Mutating a nanobody against a thiamine-binding protein domain-containing protein

The target is a thiamine-binding protein domain-containing protein from Chromatiaceae: MSVILDLTIFPTDQGSSFSRFVAPVIAMIRDSGFEHQLSPMGTQVETDTLPEALAIIERANAILDGFGAERVYVVAKFDIRPGASGRLTGKLDSVRRRLDAPTADQP

The starting nanobody, numbered sequentially along its chain: QLQLVESGGGLVQAGGSLRLSCTASGSSHLMGWFRQGPGKEREFVAYIDWKFGDIYYADSVKGRFTISRDNAKNTLYLQMNSLKSEDTAVYYCAAREYVDGLSSRVWGKGTRVTVSS

All structures and binding outcomes here are computed predictions, not measurements.

1. Q: The binder changes tyrosine 56 to valine and arginine 96 to glutamine. Tyr56 grazes target Phe67, and Arg96 forms salt bridges with target Asp65 and Glu70. Keep, cut, or indifferent? A: Cut; predicted binding worsens sharply, so the starting design remains the parent. No reliable complex emerges. Neutral glutamine cannot form those salt bridges, a likely cost, although Val56 may contribute.

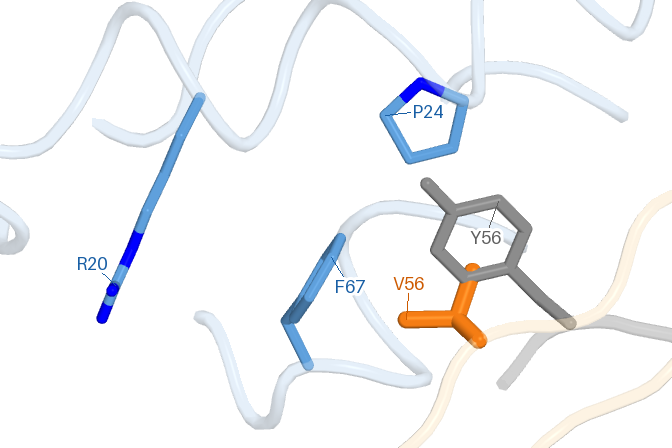
Tyrosine 56 to valine near target Arg20, Pro24 and Phe67, with the old side chain gray, the new one orange and target residues blue. These views use one predicted model apiece and draw its polar contacts as dashes; the text follows the consensus of the predictions, so the two can differ.

2. Q: What do leucine 30 to arginine, tryptophan 50 to serine and aspartate 100 to glycine do to binding? Leu30 brushes target Ala62 and Asp65, while the others make no lasting contact. A: They greatly enhance predicted binding, and this candidate becomes the parent. Arg30 forms a salt bridge with target Asp65, hydrogen-bonds to the Ala62 backbone and lies against Ala62, Asp65 and Gly66. Binder Tyr47 gains contact with target Phe67, Phe52 trades target Ala55 for Ala62, and Lys51 loses its packing against target Glu58. Arg30 plausibly drives the gain, but it is not tested alone.

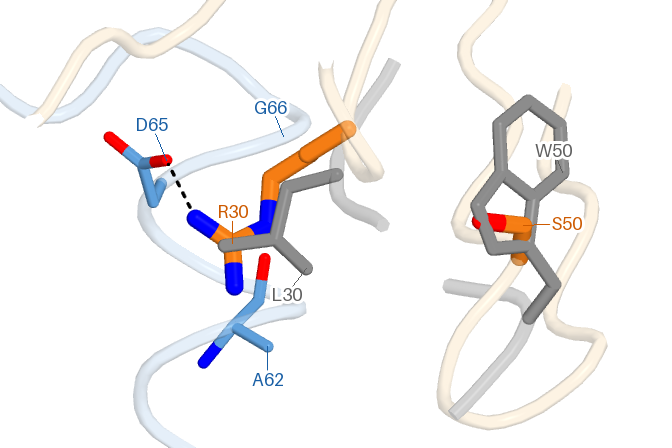
Leucine 30 to arginine and tryptophan 50 to serine, with target Ala62, Asp65 and Gly66.

3. Q: Is a candidate with phenylalanine 52 to leucine, tyrosine 56 to isoleucine and arginine 96 to lysine worse than the parent? Phe52 rests on target Glu58, Arg59 and Ala62, Tyr56 meets target Pro24, Ile63 and Phe67, and Arg96 pairs with target Asp65 and Glu70. A: Yes, it is predicted to be far worse and is dropped. It finds no convincing placement, perhaps because branched chains cover less surface than rings, or because lysine lacks arginine's geometry.

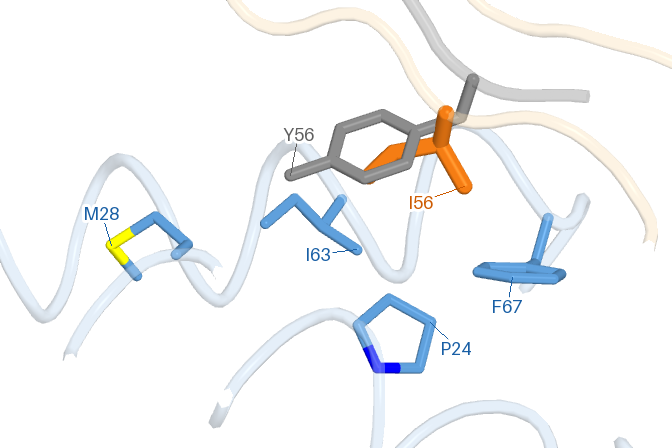
Tyrosine 56 to isoleucine, with target Pro24, Ile63 and Phe67.

4. Q: This candidate changes phenylalanine 52 to lysine and arginine 105 to lysine. Phe52 covers target Glu58, Arg59 and Ala62. Arg105 pairs with target Asp65 and Glu70, touches Gly68 and hydrogen-bonds to the Asp65 and Ala69 backbone. Does it retain, exceed or fall short of the parent's binding? A: It falls far short in the prediction, with no dependable binding mode, and the parent stands. Lysine probably cannot reproduce the ring's packing or arginine's spread of hydrogen bonds.

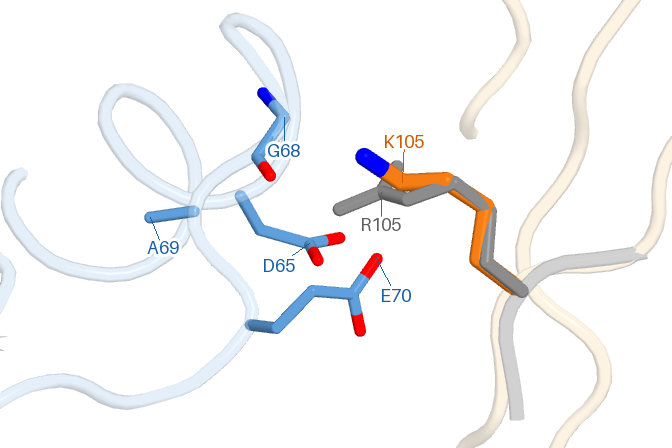
Arginine 105 to lysine, laid onto the parent's pose, with target Asp65, Gly68, Ala69 and Glu70.

5. Q: What is the call on arginine 30 to asparagine, phenylalanine 52 to asparagine and tyrosine 56 to lysine? Arg30 engages target Ala62, Asp65 and Gly66, while the rings sit near target Arg59 and Phe67, respectively. A: Cut; modelled binding is much weaker, and the complex is uncertain. A salt bridge and both rings disappear together, so the cost cannot be apportioned.

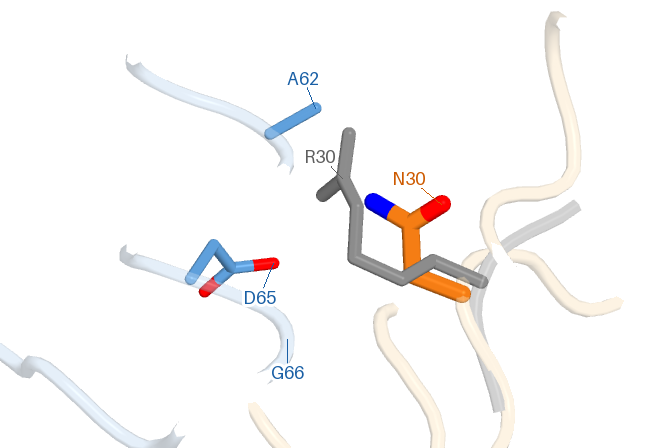
Arginine 30 to asparagine, laid onto the parent's pose, with target Ala62, Asp65 and Gly66.

6. Q: How do arginine 30 to lysine and leucine 102 to isoleucine affect binding? Arg30 bonds to target Asp65 and the Ala62 backbone; Leu102 has no regular target partner. A: They severely impair predicted binding and are discarded. No trustworthy pose results. Positive charge alone may be insufficient at position 30, although an indirect effect of Ile102 remains possible.

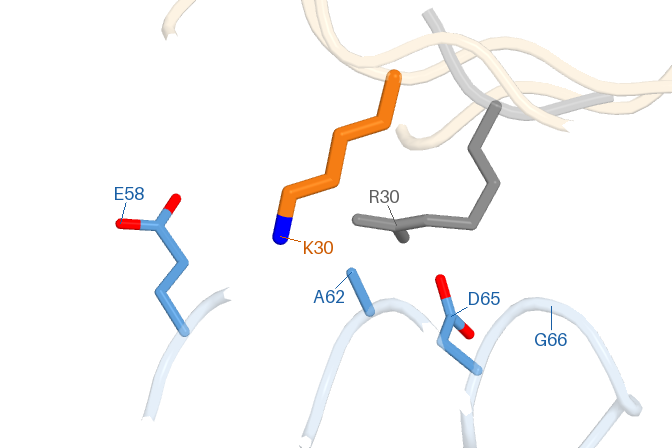
Arginine 30 to lysine, with target Glu58, Ala62, Asp65 and Gly66.

7. Q: Is binding worse with arginine 30 to histidine, phenylalanine 52 to tyrosine and arginine 96 to lysine? Both arginines pair with target Asp65, Arg96 also with Glu70, and Phe52 lies over target Glu58, Arg59 and Ala62. A: Yes, computed binding is far worse, so the parent stays. The binder's placement is unresolved. Shorter, mostly neutral histidine probably serves the target's aspartate poorly, though either other mutation could matter.

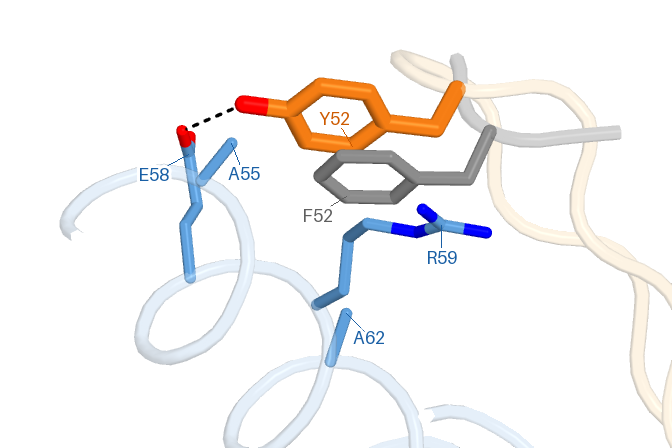
Phenylalanine 52 to tyrosine, with target Ala55, Glu58, Arg59 and Ala62.

8. Q: With arginine 30 to glutamine, leucine 102 to isoleucine and serine 104 to threonine, does binding match, exceed or trail the parent's? Of these, only Arg30 consistently touches the target, at Ala62, Asp65 and Gly66. A: Predicted binding trails far behind, and the candidate is dropped. Gln30 preserves the packing and backbone hydrogen bond but loses the salt bridge to target Asp65. That suggests the charge matters, though the accompanying mutations, still without target contacts, could act indirectly.

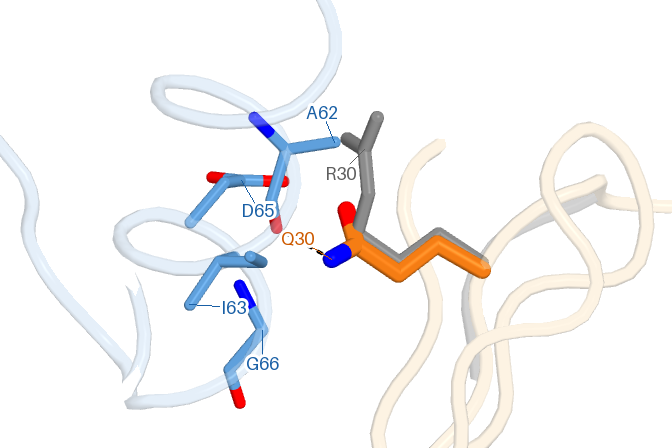
Arginine 30 to glutamine, with target Ala62, Ile63, Asp65 and Gly66.

9. Q: Keep or cut tyrosine 47 to tryptophan with aspartate 54 to glutamine? Tyr47 sits against target Ile63, Gly66 and Phe67, and Asp54 pairs with target Arg59. A: Cut; expected binding drops steeply, with no credible complex. Tryptophan may crowd the target helix, and glutamine gives up the charge that complements target Arg59.

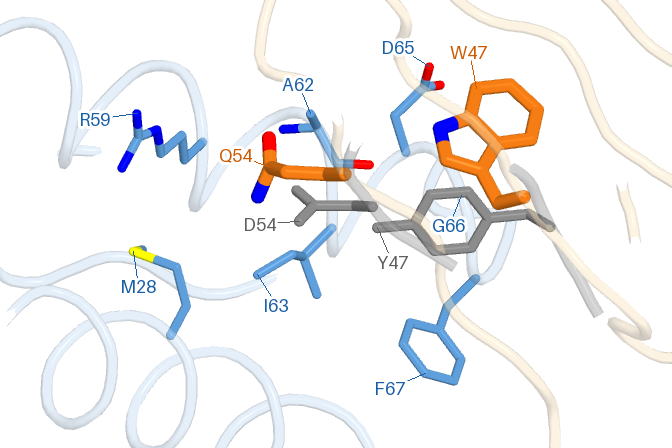
Tyrosine 47 to tryptophan and aspartate 54 to glutamine, with target Arg59, Ile63, Gly66 and Phe67.

10. Q: What follows from tyrosine 47 to tryptophan, tyrosine 56 to leucine and arginine 105 to lysine? Both tyrosines touch target Ile63 and Phe67, while Arg105 holds target Asp65 and the Gly68 to Glu70 loop. A: Predicted binding is greatly impaired, and the parent is kept. No clear pose appears. Trp47 and Lys105 each recur from an earlier loss, making both suspects without isolating either.

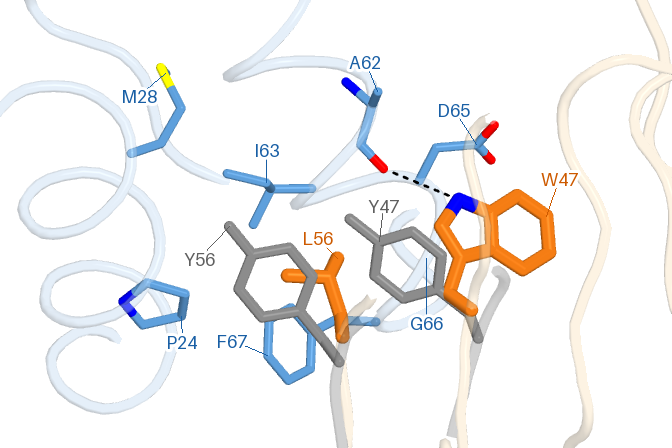
Tyrosine 56 to leucine and tyrosine 47 to tryptophan, with target Pro24, Ile63, Gly66 and Phe67.

11. Q: Is the binder worse with phenylalanine 52 to aspartate and arginine 105 to leucine? Phe52 contacts target Glu58, Arg59 and Ala62; Arg105 bridges target Asp65 and Glu70. A: Yes, far worse by prediction, and neither mutation is kept. The complex is poorly defined. Aspartate may repel target Glu58, and leucine's side chain offers neither salt bridges nor hydrogen bonds.

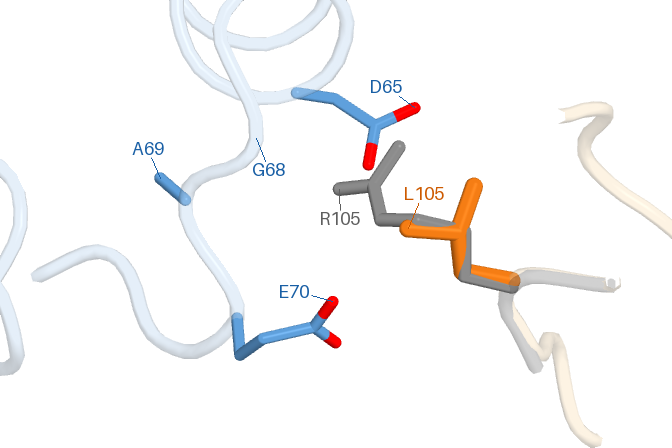
Arginine 105 to leucine, laid onto the parent's pose, with target Asp65, Gly68, Ala69 and Glu70.

12. Q: How does a candidate with aspartate 49 to serine, phenylalanine 52 to arginine and aspartate 54 to asparagine compare with the parent? Asp49 skims target Ala62, Phe52 leans on target Glu58, Arg59 and Ala62, and Asp54 pairs with that arginine. A: Its modelled binding falls far short, and it is set aside. It has no settled placement. Removing acids while adding a positive charge near target Arg59 may turn attraction into repulsion.

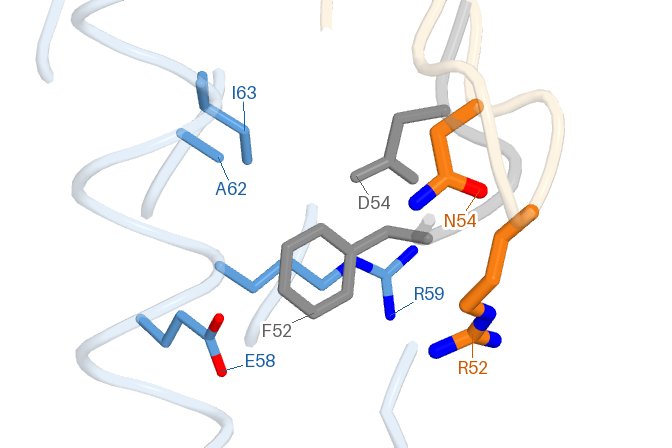
Phenylalanine 52 to arginine and aspartate 54 to asparagine, laid onto the parent's pose, with target Glu58, Arg59 and Ala62.

13. Q: What is the call on histidine 29 to aspartate and tyrosine 56 to histidine? His29 has no lasting target contact, while Tyr56 touches target Pro24, Ile63 and Phe67. A: Keep; predicted binding improves, making this the parent. Asp29 likewise finds no regular partner, His56 touches only target Phe67, and binder Tyr47 loses target Ile63. These contacts do not explain the gain, and neither mutation can be credited alone.

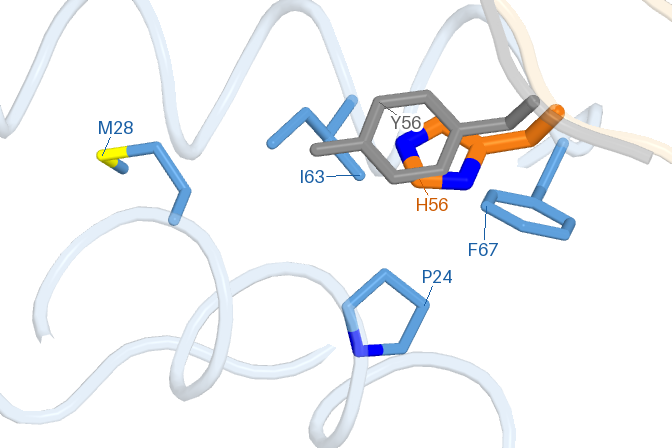
Tyrosine 56 to histidine, with target Pro24, Ile63 and Phe67.

14. Q: What do arginine 30 to leucine and histidine 56 to tyrosine do to binding? Arg30 bonds to target Asp65 and the Ala62 backbone, and His56 rests on target Phe67. A: They strongly impair computed binding and are rejected. Leu30 still lies against target Ala62, Asp65 and Gly66, but without the salt bridge or hydrogen bond. Tyr56 reaches target Pro24 and Phe67. Packing alone seems inadequate at position 30, although reverting position 56 may add to the loss.

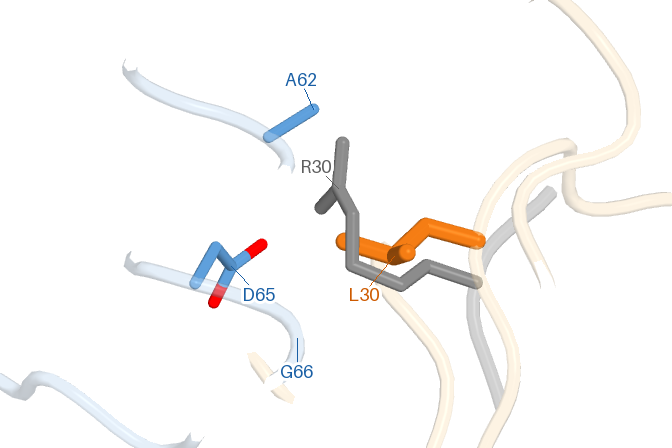
Arginine 30 to leucine, with target Ala62, Asp65 and Gly66.

15. Q: Is arginine 30 to leucine with glutamate 97 to aspartate worse than the parent? Arg30 engages target Ala62, Asp65 and Gly66; Glu97 makes no persistent contact. A: Yes, predicted binding is much worse, and the parent remains. No reliable structure of the pair results. Leu30 is shared with the previous candidate, again pointing toward arginine's lost polar contacts.

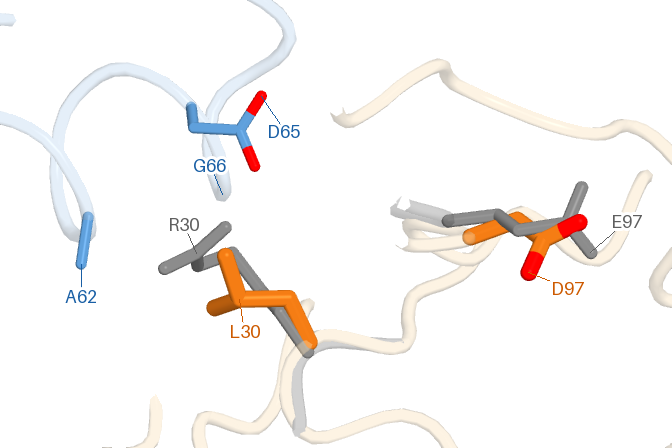
Arginine 30 to leucine and glutamate 97 to aspartate, laid onto the parent's pose, with target Ala62, Asp65 and Gly66.

16. Q: Do aspartate 29 to histidine, phenylalanine 52 to tyrosine and histidine 56 to tyrosine retain, raise or lower binding? Asp29 lacks a regular partner, Phe52 covers target Glu58, Arg59 and Ala62, and His56 meets target Phe67. A: They lower predicted binding greatly and are dropped. Tyr52 hydrogen-bonds to target Glu58 but leaves Ala62, while Tyr56 regains target Pro24 and Ile63. Binder Tyr47 takes over Arg30's hydrogen bond to the target's Ala62 backbone and loses target Phe67; Arg30 also loses target Gly66. Only Tyr52 distinguishes this design from candidate 2, so its hydroxyl probably disturbs the fit despite adding a bond.

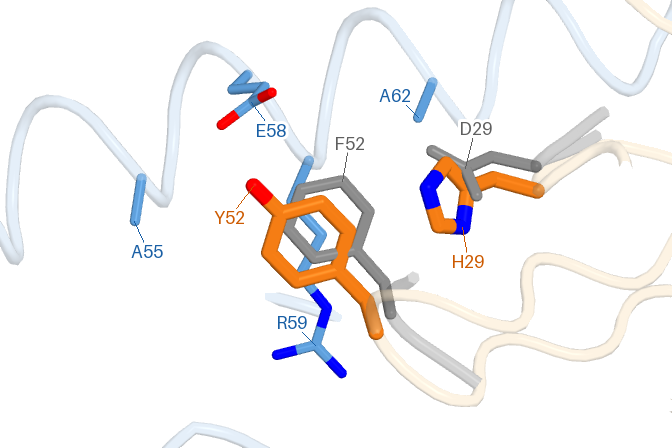
Phenylalanine 52 to tyrosine and aspartate 29 to histidine, with target Glu58, Arg59 and Ala62.

17. Q: Keep or cut tyrosine 47 to asparagine, lysine 51 to alanine and aspartate 54 to isoleucine? Tyr47 lies on target Gly66 and Phe67, while Lys51 and Asp54 pair with target Glu58 and Arg59, respectively. A: Cut; expected binding worsens greatly, leaving the pose in doubt. Losing complementary charges together with an aromatic surface is the likely reason.

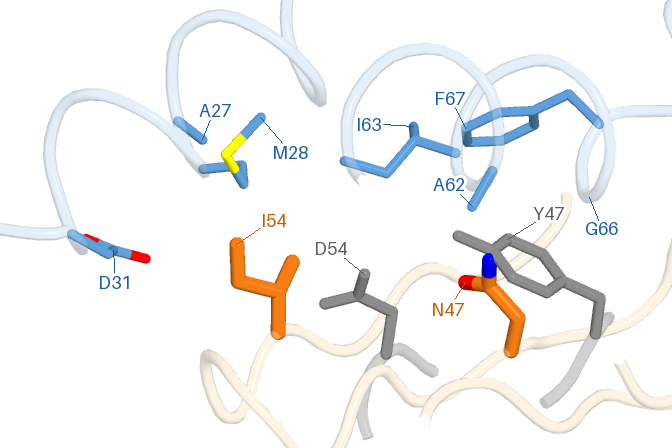
Tyrosine 47 to asparagine and aspartate 54 to isoleucine, with target Ala62, Ile63, Gly66 and Phe67.

18. Q: How do arginine 30 to alanine and phenylalanine 52 to valine affect binding? Both original residues touch target Ala62, with Arg30 extending to target Asp65 and Gly66, and Phe52 to target Glu58 and Arg59. A: They heavily impair modelled binding and are not kept. No convincing complex forms, presumably because the smaller side chains leave much of the target helix uncovered.

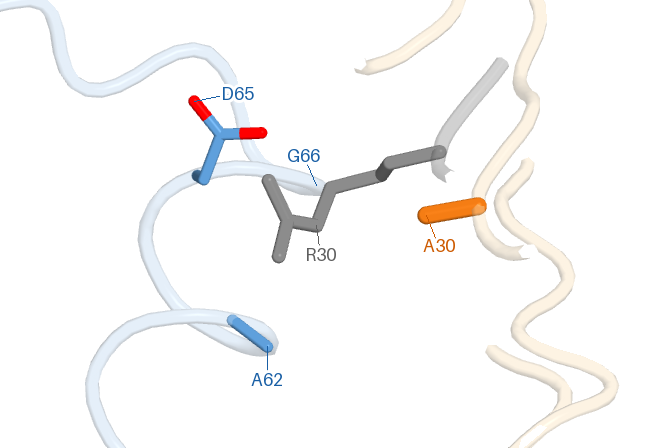
Arginine 30 to alanine, with target Ala62, Asp65 and Gly66.

19. Q: Is binding worse with arginine 30 to tryptophan, tyrosine 47 to lysine and aspartate 54 to tyrosine? Arg30 pairs with target Asp65, Tyr47 touches target Gly66 and Phe67, and Asp54 pairs with target Arg59. A: Yes, it is predicted to be far worse, and the parent stands. The placement is unreliable. Bulky rings probably cannot replace the salt bridges, and lysine may suit the nonpolar patch poorly.

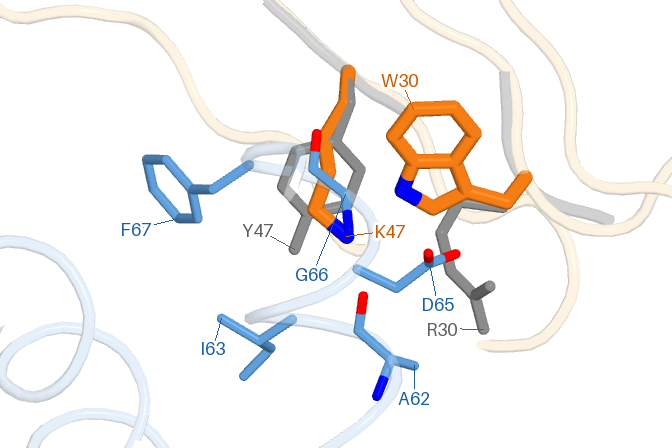
Tyrosine 47 to lysine and arginine 30 to tryptophan, laid onto the parent's pose, with target Ala62, Asp65, Gly66 and Phe67.

The best design is candidate 13, predicted to bind far better than the start, with a confidently modelled interface. It carries Arg30, Ser50 and Gly100 from candidate 2, plus Asp29 and His56.

Final sequence: QLQLVESGGGLVQAGGSLRLSCTASGSSDRMGWFRQGPGKEREFVAYIDSKFGDIHYADSVKGRFTISRDNAKNTLYLQMNSLKSEDTAVYYCAAREYVGGLSSRVWGKGTRVTVSS

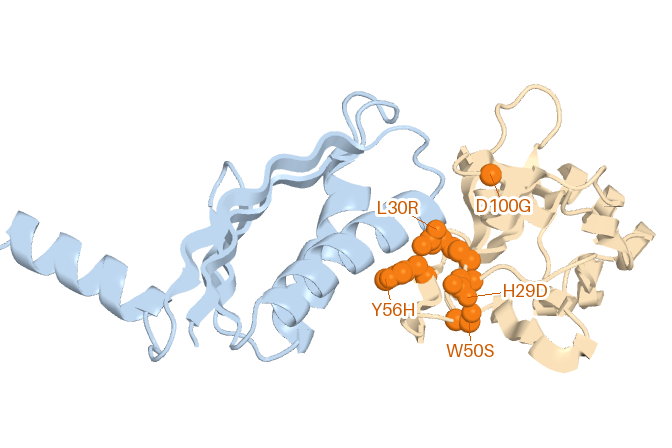
The final complex, with the target pale blue, the binder pale orange and side chains that differ from the start as orange spheres.

The predictions favor a binder that follows the target's helix from Glu58 to Phe67 and holds the loop after it. Binder Arg30, Arg96 and Arg105 converge on target Asp65, with Arg105 also reaching target Glu70. Arginine appears to suit positions 30 and 105 because it combines charge, packing and hydrogen bonds to the target backbone. Binder Lys51 and Asp54 supply opposite charges for target Glu58 and Arg59.

They also favor rings along this surface: Phe52 over target Glu58, Arg59 and Ala62, and binder Phe34, Phe44, Tyr47 and His56 around target Phe67. They disfavor replacing the interface arginines, even with lysine, removing the charge at position 54, or exchanging Tyr47 or Phe52, even for the larger aromatic residues tried. Because every candidate combines mutations, these preferences are inferences, with the support clearest for Arg30 and Phe52.